The target is HisH, the glutamine-hydrolysing subunit of bacterial imidazole glycerol phosphate synthase. The site spans exposed strand residues, neighbouring loops and a helical patch, and the binder is a 117-residue nanobody. All structures and outcomes here are computed, and none has been tested experimentally.

Target sequence: MIAIVDYGAGNIHSIAKALEHVGGEVCVTDEAAVVSRASAVVLPGVGSGGSAMKRMRERGLDDAIREATQVGKPFLGICLGMQLLSEHHDEGETAGLGLFSGEVRRIPHGPKIPHMGWNQVQPLREDLPIFAGIPNEAYFYFAHSYYVEPRDQAGVAGVTEYGSPYCTVIVTEQVWGTQFHPEKSGVIGLRMLQNFVDWTKRV

Starting nanobody: QLQLVESGGGLVQAGGSMRLSCAASGSFIGNMMGWHRQAPGKQRELVAAILDENIDYDDSVKGRFTISRDNTKNTVYLQMNSLKVEDTAVYYCARVALVGQRVRYYWGQGTQVTVSS

Computed backbone of the complex, before any changes:
Amino acid sequence: MIAIVDYGAGNIHSIAKALEHVGGEVCVTDEAAVVSRASAVVLPGVGSGGSAMKRMRERGLDDAIREATQVGKPFLGICLGMQLLSEHHDEGETAGLGLFSGEVRRIPHGPKIPHMGWNQVQPLREDLPIFAGIPNEAYFYFAHSYYVEPRDQAGVAGVTEYGSPYCTVIVTEQVWGTQFHPEKSGVIGLRMLQNFVDWTKRV
Amino acid sequence: QLQLVESGGGLVQAGGSMRLSCAASGSFIGNMMGWHRQAPGKQRELVAAILDENIDYDDSVKGRFTISRDNTKNTVYLQMNSLKVEDTAVYYCARVALVGQRVRYYWGQGTQVTVSS
Repeated sequence: MIAIVDYGAGNIHSIAKALEHVGGEVCVTDEAAVVSRASAVVLPGVGSGGSAMKRMRERGLDDAIREATQVGKPFLGICLGMQLLSEHHDEGETAGLGLFSGEVRRIPHGPKIPHMGWNQVQPLREDLPIFAGIPNEAYFYFAHSYYVEPRDQAGVAGVTEYGSPYCTVIVTEQVWGTQFHPEKSGVIGLRMLQNFVDWTKRV
Repeated sequence: QLQLVESGGGLVQAGGSMRLSCAASGSFIGNMMGWHRQAPGKQRELVAAILDENIDYDDSVKGRFTISRDNTKNTVYLQMNSLKVEDTAVYYCARVALVGQRVRYYWGQGTQVTVSS
């Protein structure tokens, strides 16, 4: 059973429906105890990293997520949920979950902000399970003003050009993260969510 | 395999209109269909996409271009209004489909659109 974390930022219905469509058994929850009992975790999100972290800490969800990843349960962060994996968020000078070495920064002036619409993802390692059955440079749907700046390149799995190259896919032994919305990216996004569901069944 | 054939390109003056057609050899119901373009010296870029009721456009063409489909004719259209010299490119129709366990892109041969000042 996959726990979808609902810390009150809304807009989780599309993710739940997409995961169910690809064969996931899901539960939407704001309870740390439910997250702790789950076999896998999905962290969605929109809006401010500082506000999200505050709401999760109030409910013990941050510690439940850290414990789940530490014991080897599959984890996927989507959009803000990928950003929350980082150590520090410039907005509000807020600590993140600290599950990925990096910082969240505002996209620099240049291209239109927010980065909104379809854009390509270049896999850095095409053999990773997250990319199974997905062509190189496939288009995914983006909607964000902040990005993850990695401290080192370990775990950077995909990049996207938008004025500069940005990390848009994270893969480590413990976590996956996507800056784009696979639940809004059609059959390509659904295939990637299926790859996550497949990971949840191998553990 | 499903074939895609674009038509309707050509030369047009700035401010003019043009409609591109993409005829498929079979049904594309349930597949994301799109128009991409490649200007000289540039990378191919997505212009418009359609999946069921969901339609999206690149910001550079919003309000000027309209993607549509006719499932009975297995055809996707791109209506281009208020054309600019910057719209000059080869336009490609694309179908994104799940074939077995793989997501695949299928491309037409492309049709040239030239916008003169």

Numbering runs sequentially along each chain and follows no antibody scheme. The starting nanobody is the first current lead, and each step modifies the lead at that point.

## Step 1: V96Q

Consider V96Q: predicted affinity is lowered relative to the current lead. Val96, in the binder's CDR3, rests against target Ile188. Glutamine is longer and polar, and may fit poorly here in this background. The variant has no reliable pose and is set aside.

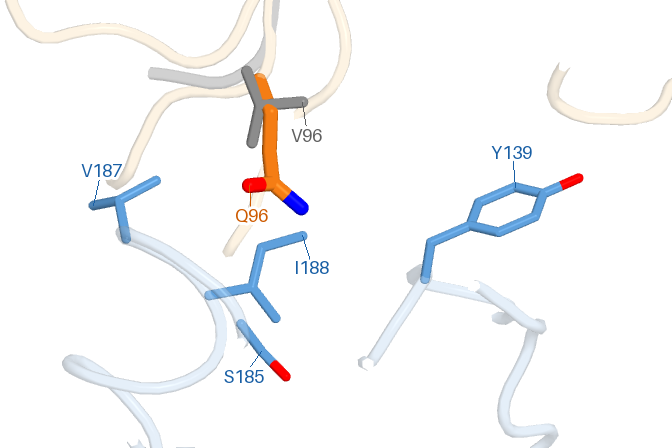
V96Q laid onto the lead's pose, with the old side chain gray, the new one orange, and target Tyr139, Ser185, Val187 and Ile188 blue. In every panel, a dashed line is a polar contact in that particular model; some don't hold up in repeat predictions, and the text doesn't count them.

## Step 2: R102W

Status of R102W: predicted affinity about the same as the current lead's. CDR3 Arg102 only grazes target Gly133 and Arg191, while tryptophan settles against Gly133. Such different side chains faring alike suggests that this one contributes little. The lead keeps arginine.

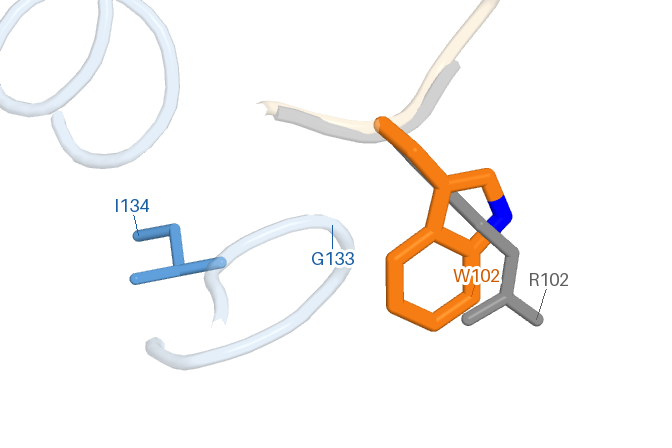
R102W beside target Gly133 and Ile134.

## Step 3: L51D+Q101W+R102S

When L51D+Q101W+R102S is applied, binding is expected to weaken. In the lead, CDR2 Leu51 brushes target Gly186, Arg102 is peripheral, and CDR3 Gln101 hydrogen-bonds to target Arg191 through both backbone and side chain. The variant cannot be placed with confidence. A new charge at 51 or the loss of the glutamine amide could be responsible, but neither is isolated.

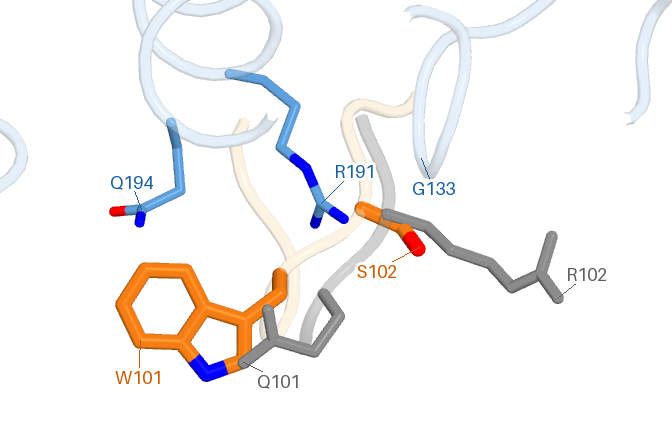
Q101W and R102S near target Gly133, Arg191 and Gln194.

## Step 4: Y105H

If Y105H is made, binding is predicted to be poorer. CDR3 Tyr105 lies against target Pro135, Ala138 and Ile188 and hydrogen-bonds to the backbone of target Tyr139. Histidine keeps a polar ring but may be too short to do both jobs. No dependable pose emerges.

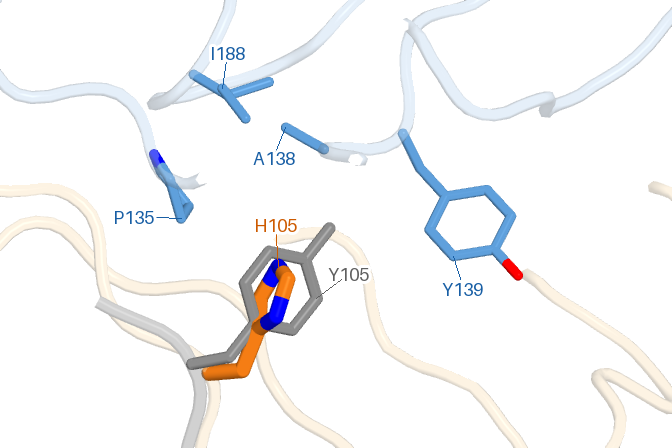
Y105H among target Pro135, Ala138, Tyr139 and Ile188.

## Step 5: Y105D

Consider Y105D: predicted affinity falls far below the current lead's. Aspartate removes the ring that covers target Pro135 and Ile188 and brings a charge to a largely nonpolar patch. Burying that charge is probably costly, although the variant's placement is uncertain.

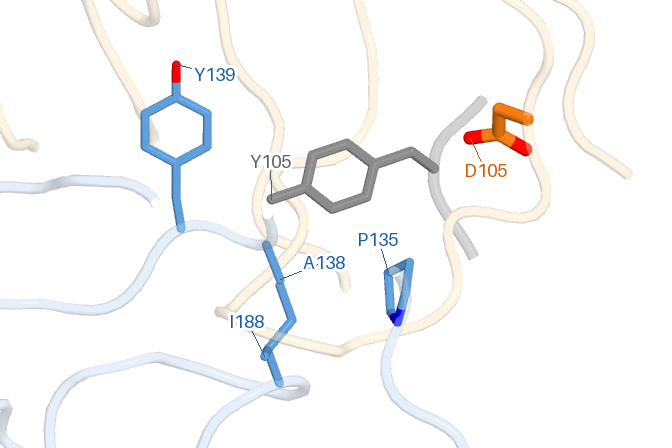
Y105D laid onto the lead's pose, with target Pro135, Ala138, Tyr139 and Ile188.

## Step 6: L98I

Status of L98I: computed affinity diminished versus the current lead. CDR3 Leu98 makes a hydrophobic contact with target Val187. Isoleucine is the same size but branches nearer the backbone, so shape may matter here as well as hydrophobicity. There is no trustworthy pose to confirm this.

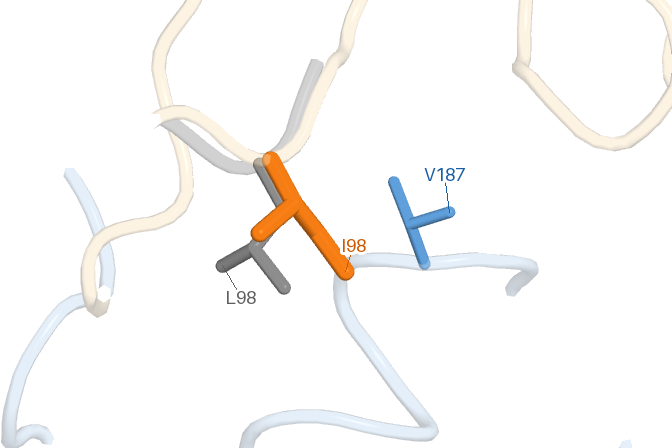
L98I next to target Val187.

## Step 7: V103D

When V103D is applied, binding is expected to weaken sharply. CDR3 Val103 nestles among target Pro135, Val187, Ile188 and Arg191, and its backbone hydrogen-bonds to that of target Gly133. The aspartate variant finds no convincing pose. Even with Arg191 nearby, this hollow is probably too nonpolar for a carboxylate.

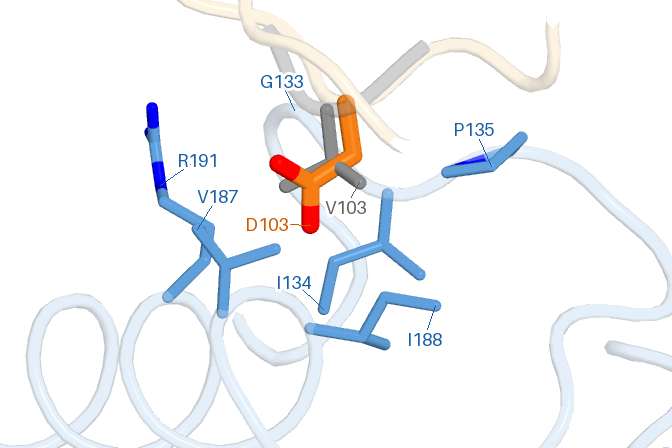
V103D laid onto the lead's pose, among target Gly133, Pro135, Val187, Ile188 and Arg191.

## Step 8: Y105W

If Y105W is made, modelled binding is poorer. Tryptophan offers ample ring surface for target Pro135, but it is bulkier than tyrosine and holds its hydrogen-bond donor elsewhere. It may reach the backbone of target Tyr139 poorly, though the pose is unresolved.

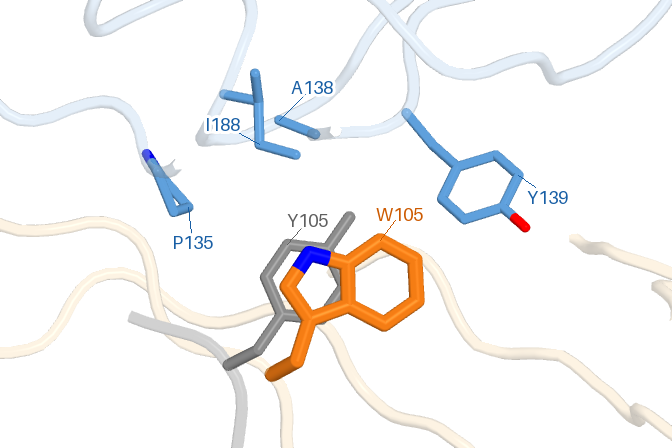
Y105W among target Pro135, Ala138, Tyr139 and Ile188.

## Step 9: Y105F

Consider Y105F: predicted affinity is greatly lowered. Only the hydroxyl is removed, yet no reliable pose remains, which points to the importance of the hydrogen bond to target Tyr139. Histidine and tryptophan can both donate a hydrogen bond, perhaps explaining their smaller losses. The starting nanobody remains the lead.

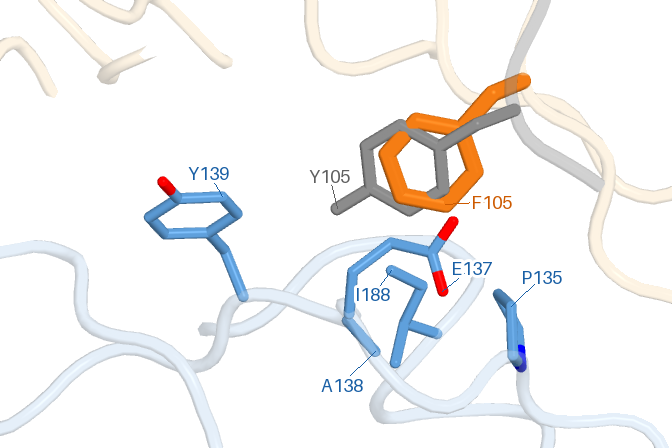
Y105F with target Pro135, Glu137, Ala138, Tyr139 and Ile188.

## Step 10: D56S

Status of D56S: predicted affinity greatly improved over the current lead. CDR2 Asp56 hardly reaches target Gly117 and Trp118, whereas serine sits against Gly117 and hydrogen-bonds to the Trp118 backbone. A small, neutral hydroxyl probably approaches this strand more easily than a carboxylate that must shed water.

Elsewhere, binder Asn54 gains packing and a backbone hydrogen bond with Trp118, and binder Gly30 pairs backbone to backbone with target Val187. Binder Tyr105 loses its packing against target Ala138 and Ile188. D56S is carried forward.

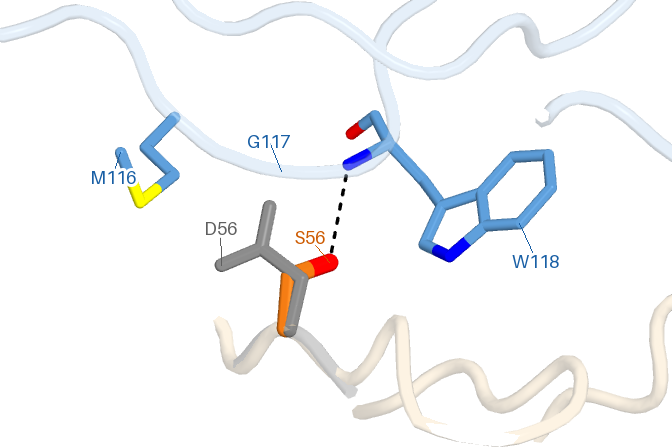
D56S, with the old binder laid onto the new pose, beside target Met116, Gly117 and Trp118.

## Step 11: G30T+L51Y+N54R

When G30T+L51Y+N54R is applied, binding is expected to weaken greatly. In CDR1, Thr30 loses the backbone bond that glycine makes with target Val187. Leu51 lies against target Trp118 and Ser185; tyrosine keeps Trp118, meets target Lys184 and Gly186, and bonds to the Lys184 backbone. Asn54 touches target Trp118 and Tyr141 and hydrogen-bonds to Trp118 and the Lys184 backbone, while arginine merely skims target Glu183 and Lys184.

Packing around Val187 also rearranges. The losses at 30 and 54 plausibly outweigh the new contacts, but the three effects cannot be separated. The lead stands.

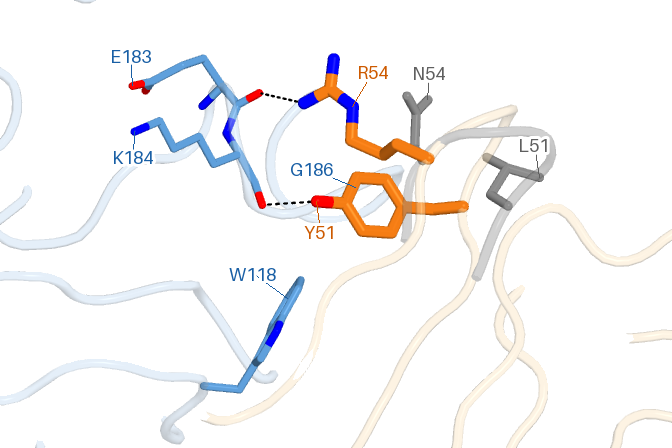
L51Y and N54R, with the old binder laid onto the new pose, near target Trp118, Glu183, Lys184 and Gly186.

## Step 12: Y105I

If Y105I is made, binding is predicted to be far poorer. In the current lead, Tyr105 contacts target Pro135 and Tyr139 and still bonds to the Tyr139 backbone. Like phenylalanine, isoleucine cannot supply that bond, a likely reason for the drop. The variant has no well-defined pose.

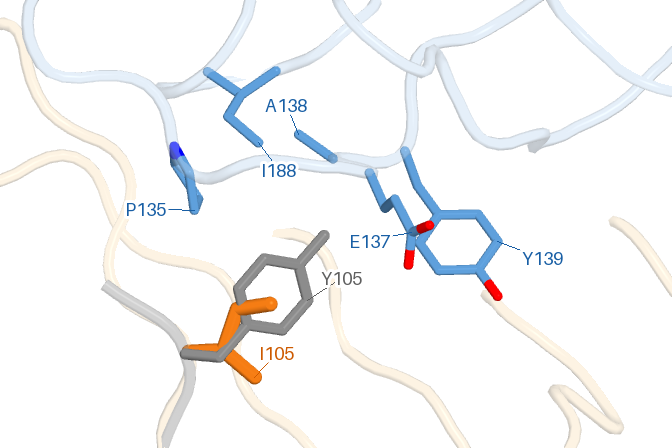
Y105I laid onto the lead's pose, with target Pro135, Ala138, Tyr139 and Ile188.

## Step 13: V96Q

Consider V96Q, now alongside Ser56: predicted affinity is lowered relative to the current lead. Val96 only lightly touches target Val187 and Ile188. Glutamine instead leans on target Trp118 and bonds to its backbone, with the nanobody in a different pose. These new contacts do not by themselves explain the loss.

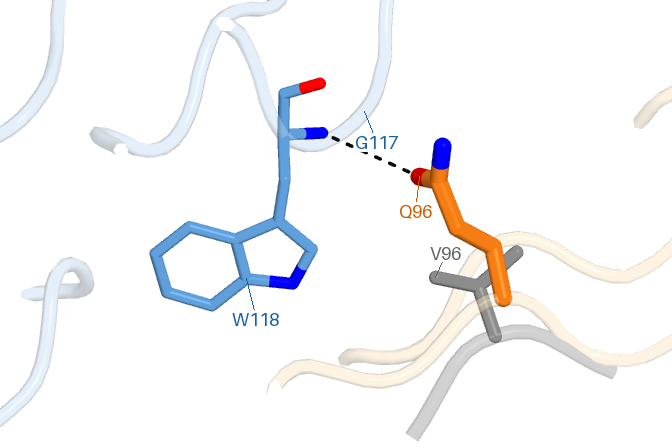
V96Q, with the old binder laid onto the new pose, beside target Gly117 and Trp118.

## Step 14: N31H

Status of N31H: computed affinity diminished versus the current lead. CDR1 Asn31 makes only glancing contact with target Val187. Histidine presses against it and binder Tyr105 regains target Ala138, but binder Leu98 loses its hold on Val187. The ring may displace a better hydrophobic partner. The lead keeps asparagine.

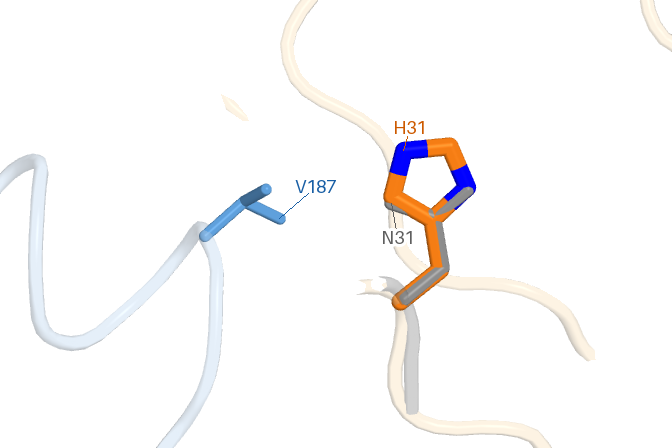
N31H next to target Val187.

## Step 15: V96Q+Q101T+Y105I

When V96Q+Q101T+Y105I is applied, binding is expected to strengthen. Gln96 trades valine's marginal contacts for packing against target Tyr139 and a hydrogen bond to its backbone. Ile105 gives up tyrosine's contacts with Tyr139 but stays against target Pro135. Thr101 preserves the backbone bond to target Arg191, and binder Arg102 now rests on target Gly133.

V96Q and Y105I each lower predicted affinity alone in this same background. A reasonable inference is that Gln96 takes over the bond to Tyr139 once the smaller Ile105 leaves room. Q101T is never tested alone, so its share is unknown. All three are carried forward.

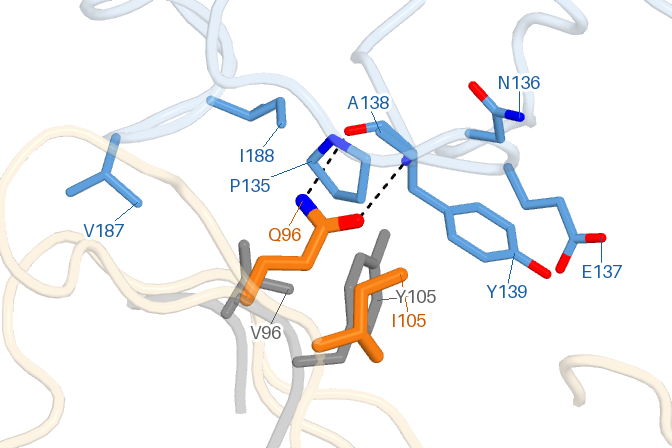
Y105I and V96Q with target Pro135, Ala138, Tyr139, Val187 and Ile188.

## What the predictions favor

The best design is D56S+V96Q+Q101T+Y105I, with a confidently modelled interface and far better predicted binding than the start.

Final sequence: QLQLVESGGGLVQAGGSMRLSCAASGSFIGNMMGWHRQAPGKQRELVAAILDENISYDDSVKGRFTISRDNTKNTVYLQMNSLKVEDTAVYYCARQALVGTRVRIYWGQGTQVTVSS

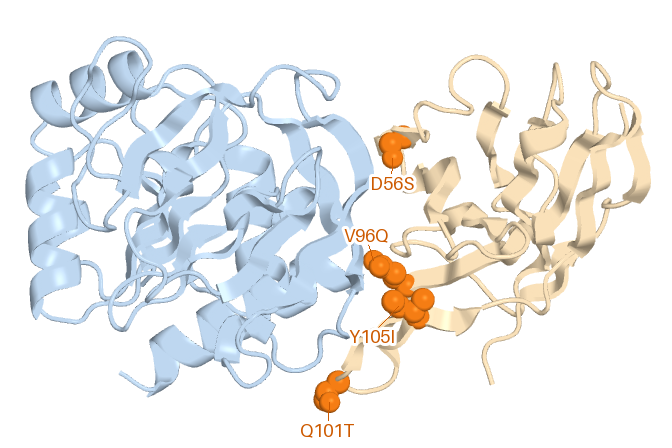
The final complex, with the target pale blue, the binder pale orange and the side chains that differ from the start as orange spheres.

Around target Gly117 and Trp118, the predictions favor a small, neutral hydrogen-bonding residue at binder position 56, with Met32, Ala49, Leu51 and Asn54 enclosing the tryptophan. Target Tyr139 is covered by binder Met32, His36 and Leu46, and its backbone appears to need a hydrogen-bond partner: either Tyr105, or Gln96 accompanied by Ile105 and Thr101. Positions 96 and 105 are therefore best chosen together.

Near target Val187 and Ile188, the models favor hydrophobic Val103 and Leu98, supported by backbone bonds from binder positions 30, 101 and 103. Position 102 accepts arginine or tryptophan. The predictions disfavor aspartate at 56, 103 or 105, isoleucine at 98, histidine at 31, the combined enlargement of 30, 51 and 54, and removing the bond to target Tyr139 without supplying another.